The starting design is an antibody Fv that sits against a largely helical face of its target, a phosphopantetheine attachment site family protein from Yersinia pestis. All structures and binding changes here are computational predictions, not experimental observations.

Target: MEQLLCEQLQLLLNVVSIQSHDNFFALGGDSFIAIRLTSVLRRNYGVELPLWKIFSVQTIAQIALVMEPAHQSAGRIQFVEDSI

Starting design: VH: QVQLQQSGPRLVRPSQTLSLTCAISGDSVSNTVAAWSWIRQSPSRGLEWLGRTHYSYRWRNDYAVSVKSRITVNPDTSRNQFTLQLNSVTPEDTALYYCARLGFSEYGGYEGLDYWGQGTLVTVSS VL: QSALTQPASVSGSPGQSITISCTGTSSDLGEDSDVSWYQQHPDKAPKVLLYEVSKRASGVSSRFSGSKSGNTASLTISGLQAEDQADYHCSSEKGDSGSVFGGGTKLTVL

A model of the two together, with the target as the first chain:
Amino acid sequence: MEQLLCEQLQLLLNVVSIQSHDNFFALGGDSFIAIRLTSVLRRNYGVELPLWKIFSVQTIAQIALVMEPAHQSAGRIQFVEDSI
Amino acid sequence: QVQLQQSGPRLVRPSQTLSLTCAISGDSVSNTVAAWSWIRQSPSRGLEWLGRTHYSYRWRNDYAVSVKSRITVNPDTSRNQFTLQLNSVTPEDTALYYCARLGFSEYGGYEGLDYWGQGTLVTVSS
Amino acid sequence: QSALTQPASVSGSPGQSITISCTGTSSDLGEDSDVSWYQQHPDKAPKVLLYEVSKRASGVSSRFSGSKSGNTASLTISGLQAEDQADYHCSSEKGDSGSVFGGGTKLTVL
């Protein structure tokens, strides 16, 4: 999940390299980037990331630790924790 | 309960700066899950978003392309308010100006412009 | 000219259902667009009715519902009442590019 976050944030922030210990906000993250990230994670990967949890932590690795499997009505793949 | 109270002059001469203030009660201008917007309304253009300010780690502003060269939106945390400055106004800037809050939902997304000021009719005329 | 297209006016009789359309480009109203609807009575500020296409704001009657298909969003008002007579505006939130609005629709209750 850390690698997934790094890949998505490289696209959203338009940066060439991101490490999991990098600070989301120092990289240029803000509320609008956080909303786009949460939308992509929910839609494409079945992951929920409450917006307030992003603001309670700082690094991408810490964001990975607060991610949750999405509430499912049907057909979504449940998130399974990988090694972080 | 969130309330937005507008103040500022109603008559501005061409080429001058339009300045409006929006005072916030029941929320903070530095609320990280909201943004603070200026919108205007005219019969010819309807509702038109002008710009906003928001805080998350740092202050950031976003402005409509149509006014980007002339607009500034400033937060004031000590007075819990935010301002609009629109430079070099013309009669085409005559409109009813609103401030409004853009709310963010808990799980990502936008709750729309959920609180609005009362509106200020600004006339730009010699 | 507005980024989103709405009919200039619609009318209905008390008790009927009416639908107001809002159409835009794929960049404005496409698959992942965050659509809101606002009600505005004369001399009043707009009031949010719906957000995220179909979610009702606090205190909004279940008579108001929303949907989106392709690049067209719709507001439906069922059980039309006299107090529903107002202007209705659609919008799409485009993140750091701001909000875009429709031209507004005047609803007349006959």

Numbering is sequential along each chain, and binder residues are marked heavy or light. Heavy F104 and Y110 cover target F32 and I35, while heavy R52, H54 and L102 also gather around target F32. Salt bridges join heavy R60 to target D30 and light D32 to target R43. Each mutant is compared with the parent sequence, the best design so far.

## Mutant 1

Problem: What do heavy R58K in CDR-H2 and heavy G109N in CDR-H3 do together?

Solution: Predicted affinity falls. In the parent sequence, heavy R58 hydrogen-bonds to the backbone of target F25, and heavy G109 grazes target I35. The mutant cannot be placed reliably, so neither substitution can be singled out.

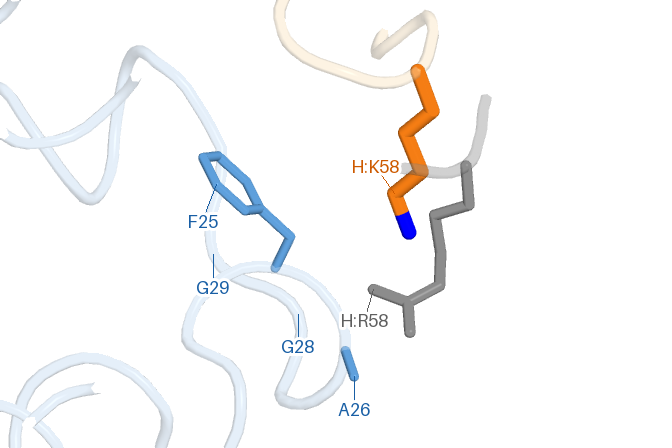
Heavy R58K near target F25, A26, G28 and G29, with the old side chain gray, the new one orange and target residues blue. Here and below, any dashes link polar atoms that lie close in one sampled model; the description keeps to bonds found in a majority of the models.

## Mutant 2

Problem: Light D96R reverses a charge in CDR-L3. How does it fare?

Solution: It is a better predicted binder and becomes the parent sequence. The aspartate only brushes target F32. Arginine rests against that ring, hydrogen-bonds to the backbone of target G28 and forms a salt bridge with target D30. A long, positive side chain appears to suit this acidic loop.

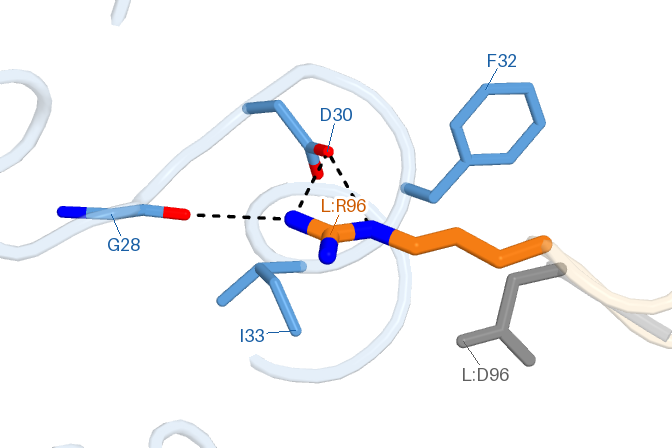
Light D96R with target G28, D30, F32 and I33.

## Mutant 3

Problem: What follows from heavy R52I in CDR-H2 plus heavy F104E in CDR-H3?

Solution: The mutant is predicted to bind far more weakly. Both original residues contact target F32, and heavy F104 also reaches target S31, I35 and L51. The new arrangement is uncertain. Burying glutamate in this greasy patch is probably costly, though losing the arginine may matter too.

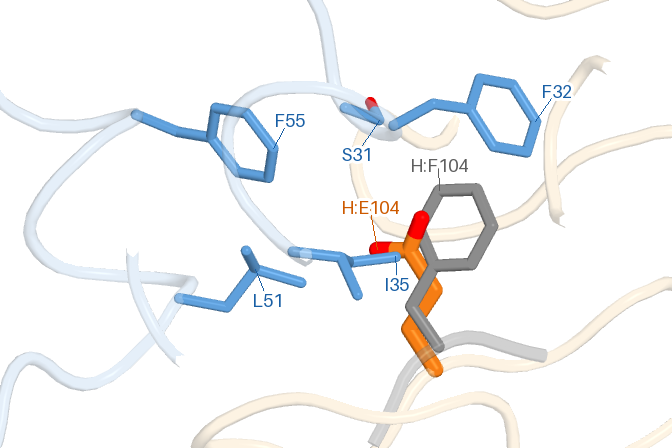
Heavy F104E, laid onto the parent's pose, with target S31, F32, I35, L51 and F55.

## Mutant 4

Problem: Heavy G108L adds a side chain in CDR-H3. What happens?

Solution: The result is a poorer predicted binder. The glycine lies just within reach of target I35, T38 and R42. Leucine may crowd them or distort the loop, but there is no dependable structure to show which.

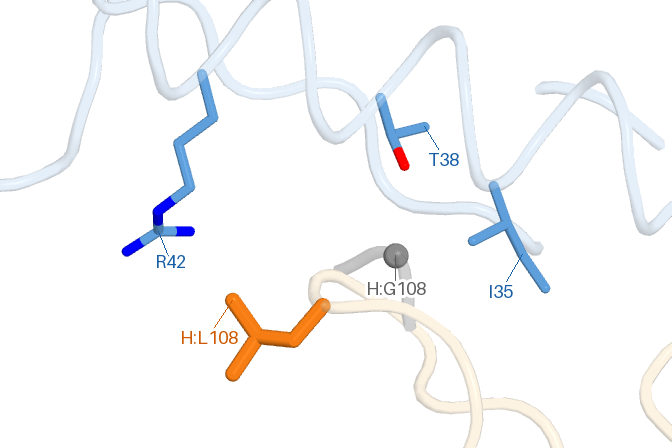
Heavy G108L beside target I35, T38 and R42.

## Mutant 5

Problem: How does heavy S56L in CDR-H2 perform alongside light G95A in CDR-L3?

Solution: Predicted affinity drops. Heavy S56 hydrogen-bonds to the backbone and side chain of target S31. Leucine trades those bonds for packing against target F25, S31 and F55, and heavy T32 also loses its bond to target S31. Light A95 skims target F32 as glycine does, but light R96 loses that ring. The missing hydrogen bonds are a plausible cause, although neither substitution is tested alone.

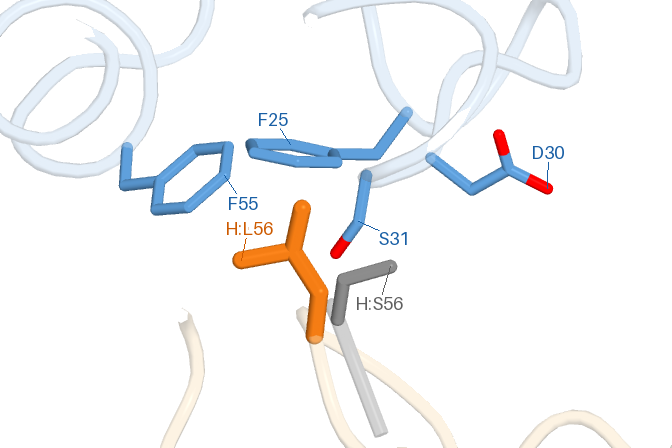
Heavy S56L among target F25, D30, S31 and F55.

## Mutant 6

Problem: What is the effect of an aromatic ring in CDR-H3, introduced by heavy G109F?

Solution: Predicted affinity is about the same, so the parent sequence stays. A glancing contact with target I35 gives way to packing against target R42, while heavy Y107 loses target E48 and P50. Gain and loss may cancel.

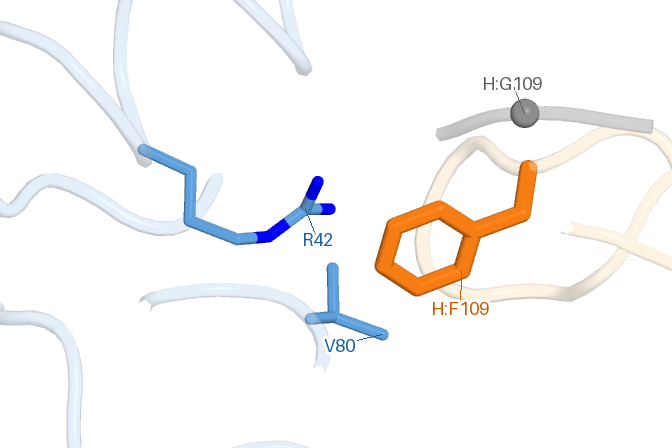
Heavy G109F with target R42 and V80, the parent laid onto the mutant's pose.

## Mutant 7

Problem: Heavy Y107N puts a small amide in CDR-H3. How does it compare?

Solution: It is predicted to bind more weakly. Asparagine keeps the main-chain hydrogen bond to target R42 and leans against that residue, but gives up tyrosine's contacts with target E48 and P50. The backbone bond between heavy E106 and target L51 also disappears, suggesting that the larger side chain helps seat the loop.

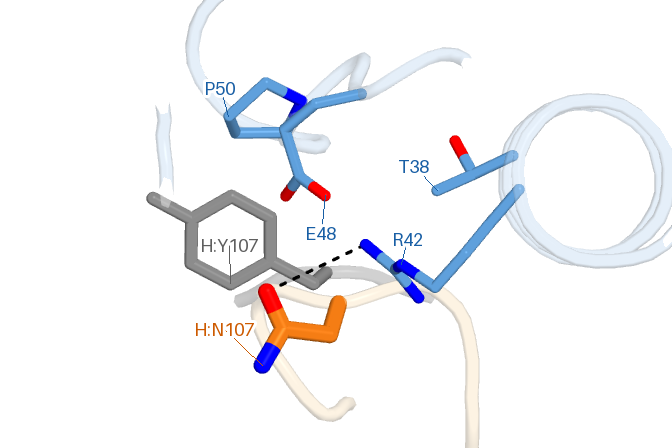
Heavy Y107N with target T38, R42, E48 and P50.

## Mutant 8

Problem: What comes of pairing heavy S56I in CDR-H2 with light K94L in CDR-L3?

Solution: This is a poorer predicted binder. Light K94 has no lasting target contact, whereas heavy S56 hydrogen-bonds to target S31. Losing the hydroxyl may be responsible, but the mutant's placement is too uncertain to tell.

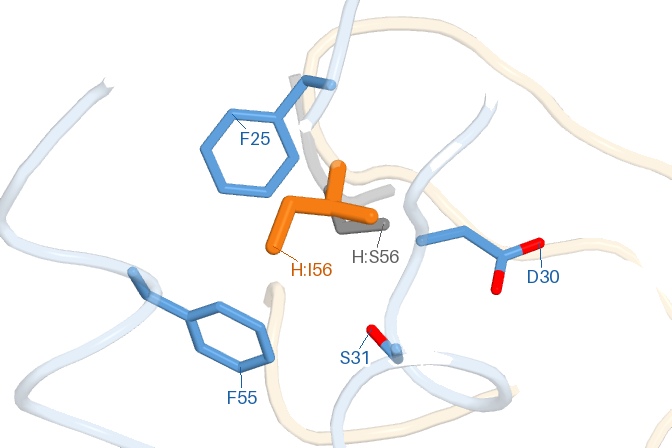
Heavy S56I near target F25, D30, S31 and F55.

## Mutant 9

Problem: Where do heavy R60Y in CDR-H2 and heavy Y107E in CDR-H3 take the design?

Solution: Predicted affinity falls sharply. Heavy R60 bonds to the backbone of target G28 and pairs with target D30, a salt bridge tyrosine cannot make. Heavy Y107 lies against target P50 and E48, and the latter could repel glutamate. Both explanations are inferences, since no reliable complex emerges.

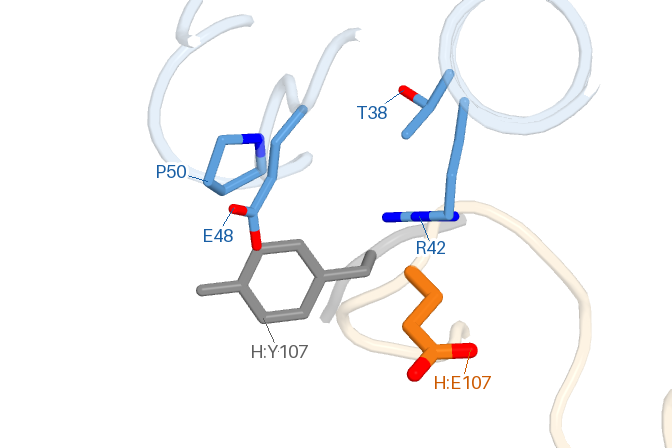
Heavy Y107E beside target T38, R42, E48 and P50.

## Mutant 10

Problem: Does heavy R58V in CDR-H2 change predicted binding?

Solution: Hardly at all, and it is not kept. Valine gives up the hydrogen bond to the backbone of target F25 and makes no stable contact. New packing of heavy R60 against target D30, and of light R96 against target I33, may compensate.

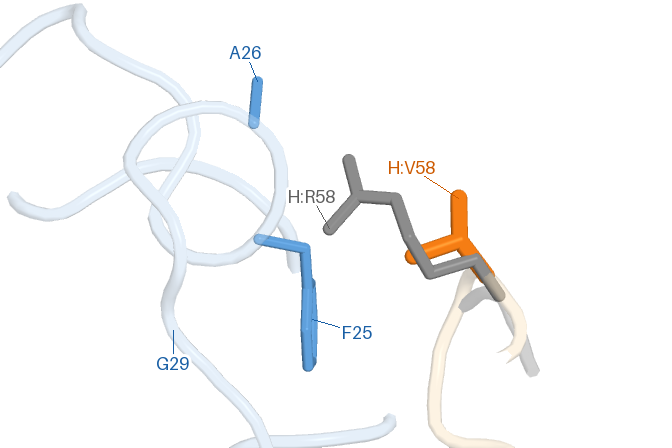
Heavy R58V with target F25, A26 and G29.

## Mutant 11

Problem: Light G95E adds a negative charge to CDR-L3. What results?

Solution: Predicted affinity holds roughly level, leaving the parent sequence in place. Where glycine only grazes target F32, glutamate forms a salt bridge with target R36. Light R96 loses its contact with target F32, however, perhaps offsetting the gain.

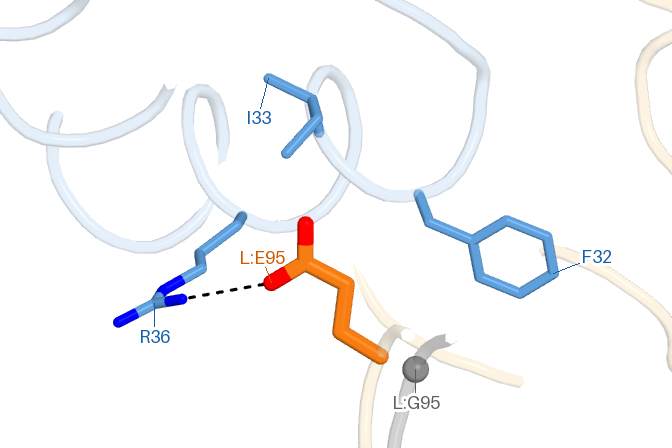
Light G95E near target F32, I33 and R36.

## Mutant 12

Problem: How does light D34F in CDR-L1 fare?

Solution: The mutant is predicted to bind more tightly and becomes the parent sequence. Aspartate makes no consistent target contact, while phenylalanine reaches target I35. The ring probably extends the hydrophobic cover that heavy F104 and Y110 provide there.

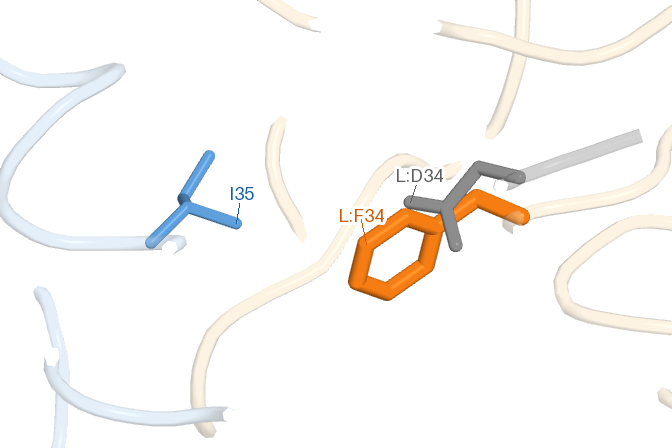
Light D34F beside target I35.

## Mutant 13

Problem: What does heavy Y110N do in CDR-H3?

Solution: It makes a far poorer predicted binder. Tyrosine lies against target F32 and I35, and asparagine holds neither. Heavy F104 also loses target L51, and light R96 loses target F32. Gains elsewhere, including a hydrogen bond from heavy E106 to target W52, apparently cannot replace the ring.

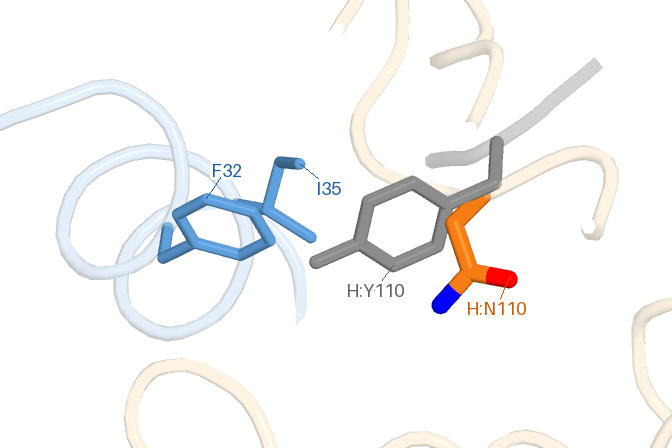
Heavy Y110N with target F32 and I35.

## Mutant 14

Problem: What happens when heavy V33F in CDR-H1 accompanies heavy Y107L in CDR-H3?

Solution: Predicted affinity rises, and both substitutions enter the parent sequence. Valine meets only target F55, whereas phenylalanine spans target L51, W52 and F55. Leucine loses target E48 but retains target P50 and the main-chain bond to target R42. Heavy E106 gains a backbone bond with target W52, though heavy F104 loses target L51. Fuller hydrophobic coverage may explain the result, but the credit belongs to the pair.

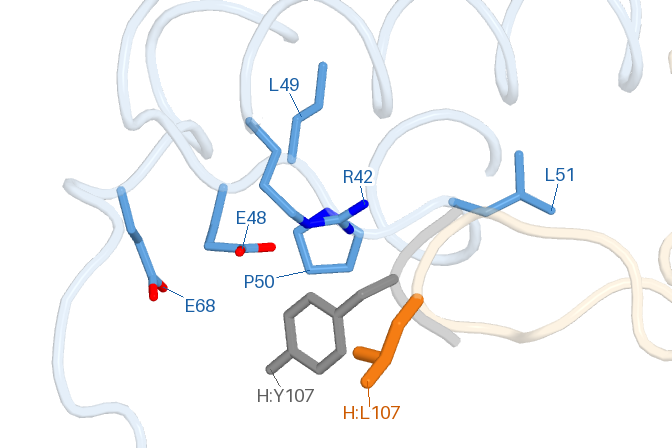
Heavy Y107L with target R42, E48, L49, P50, L51 and E68.

## Mutant 15

Problem: How does heavy S56V in CDR-H2 compare with the parent sequence?

Solution: It is a comparable predicted binder and is not carried forward. Valine keeps target F55 and adds target F25 and D30, but the hydrogen bonds from heavy S56 and T32 to target S31 vanish. Heavy H54 now bonds to that serine, which may make up the difference.

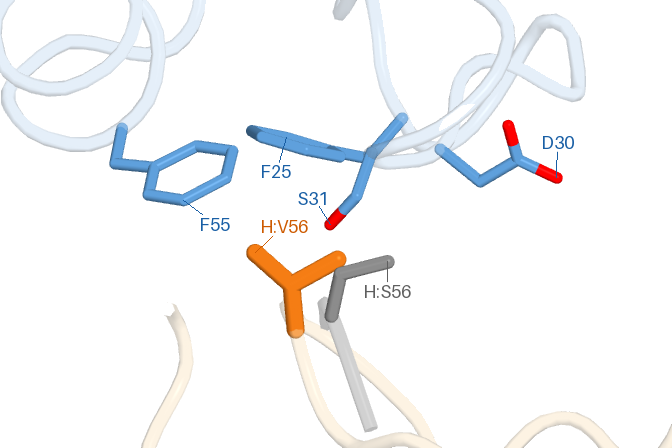
Heavy S56V among target F25, D30, S31 and F55.

## Mutant 16

Problem: Heavy Y57D and heavy R60Y both alter CDR-H2. What is their joint effect?

Solution: The mutant is predicted to bind much more weakly. Heavy D57 still touches target F25 and heavy Y60 still touches target D30, but the salt bridge is gone. Heavy H54 gains a bond to target D30, while bonds to the backbones of target F25, G28 and S31 are lost. A more negative surface probably suits this acidic loop poorly.

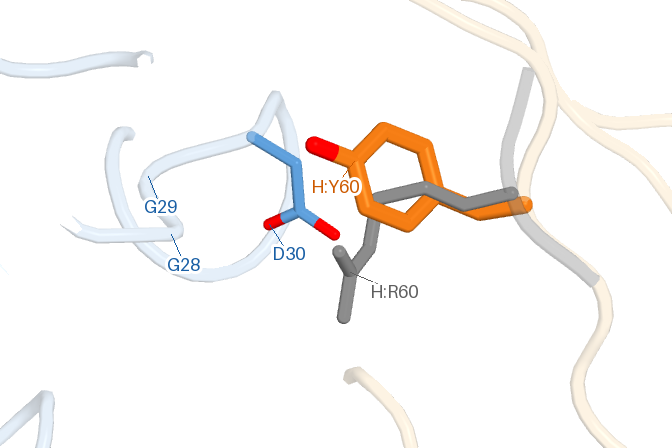
Heavy R60Y near target G28, G29 and D30.

## Mutant 17

Problem: What do heavy F104M and heavy Y110L do together in CDR-H3?

Solution: Predicted affinity falls. Methionine preserves the contacts with target S31, F32 and I35, while leucine keeps target I35 but loses F32. Light R96 also loses target F32, and heavy F33 loses target F55. Aromatic shape may matter beyond hydrophobicity, although the two substitutions cannot be separated.

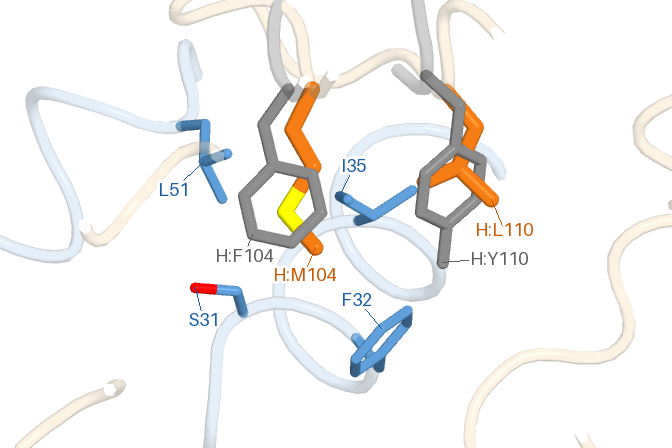
Heavy F104M and Y110L with target S31, F32, I35 and L51.

## What the target favors

The best design carries light D96R, light D34F, heavy V33F and heavy Y107L. It is a far better predicted binder than the start, with moderate confidence in its modelled interface.

Final design: VH: QVQLQQSGPRLVRPSQTLSLTCAISGDSVSNTFAAWSWIRQSPSRGLEWLGRTHYSYRWRNDYAVSVKSRITVNPDTSRNQFTLQLNSVTPEDTALYYCARLGFSELGGYEGLDYWGQGTLVTVSS VL: QSALTQPASVSGSPGQSITISCTGTSSDLGEDSFVSWYQQHPDKAPKVLLYEVSKRASGVSSRFSGSKSGNTASLTISGLQAEDQADYHCSSEKGRSGSVFGGGTKLTVL

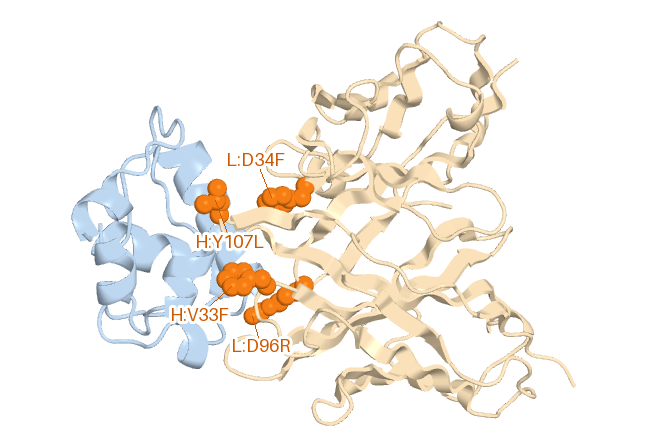
The final complex, with the target pale blue, the binder pale orange and side chains that differ from the start as orange spheres.

The predictions favor aromatic side chains at heavy 104 and 110 over target F32 and I35, with light F34 also covering target I35. They favor heavy F33 against target L51, W52 and F55, in combination with heavy L107 beside target P50. Around these patches, charges should be complementary: arginines at heavy 60 and light 96 face target D30, light E31 and D32 pair with target R43, and light D32 also reaches target R36.

Heavy 56 appears to suit serine or valine, as both mutants with larger residues there fare worse, albeit alongside other substitutions. Heavy R58V, heavy G109F and light G95E are tolerated without clear benefit. The predictions argue against leucine at heavy 108 and asparagine at heavy 107 or 110. On the evidence of paired substitutions, they also discourage removing heavy R60 or placing acidic residues at heavy 57, 104 or 107.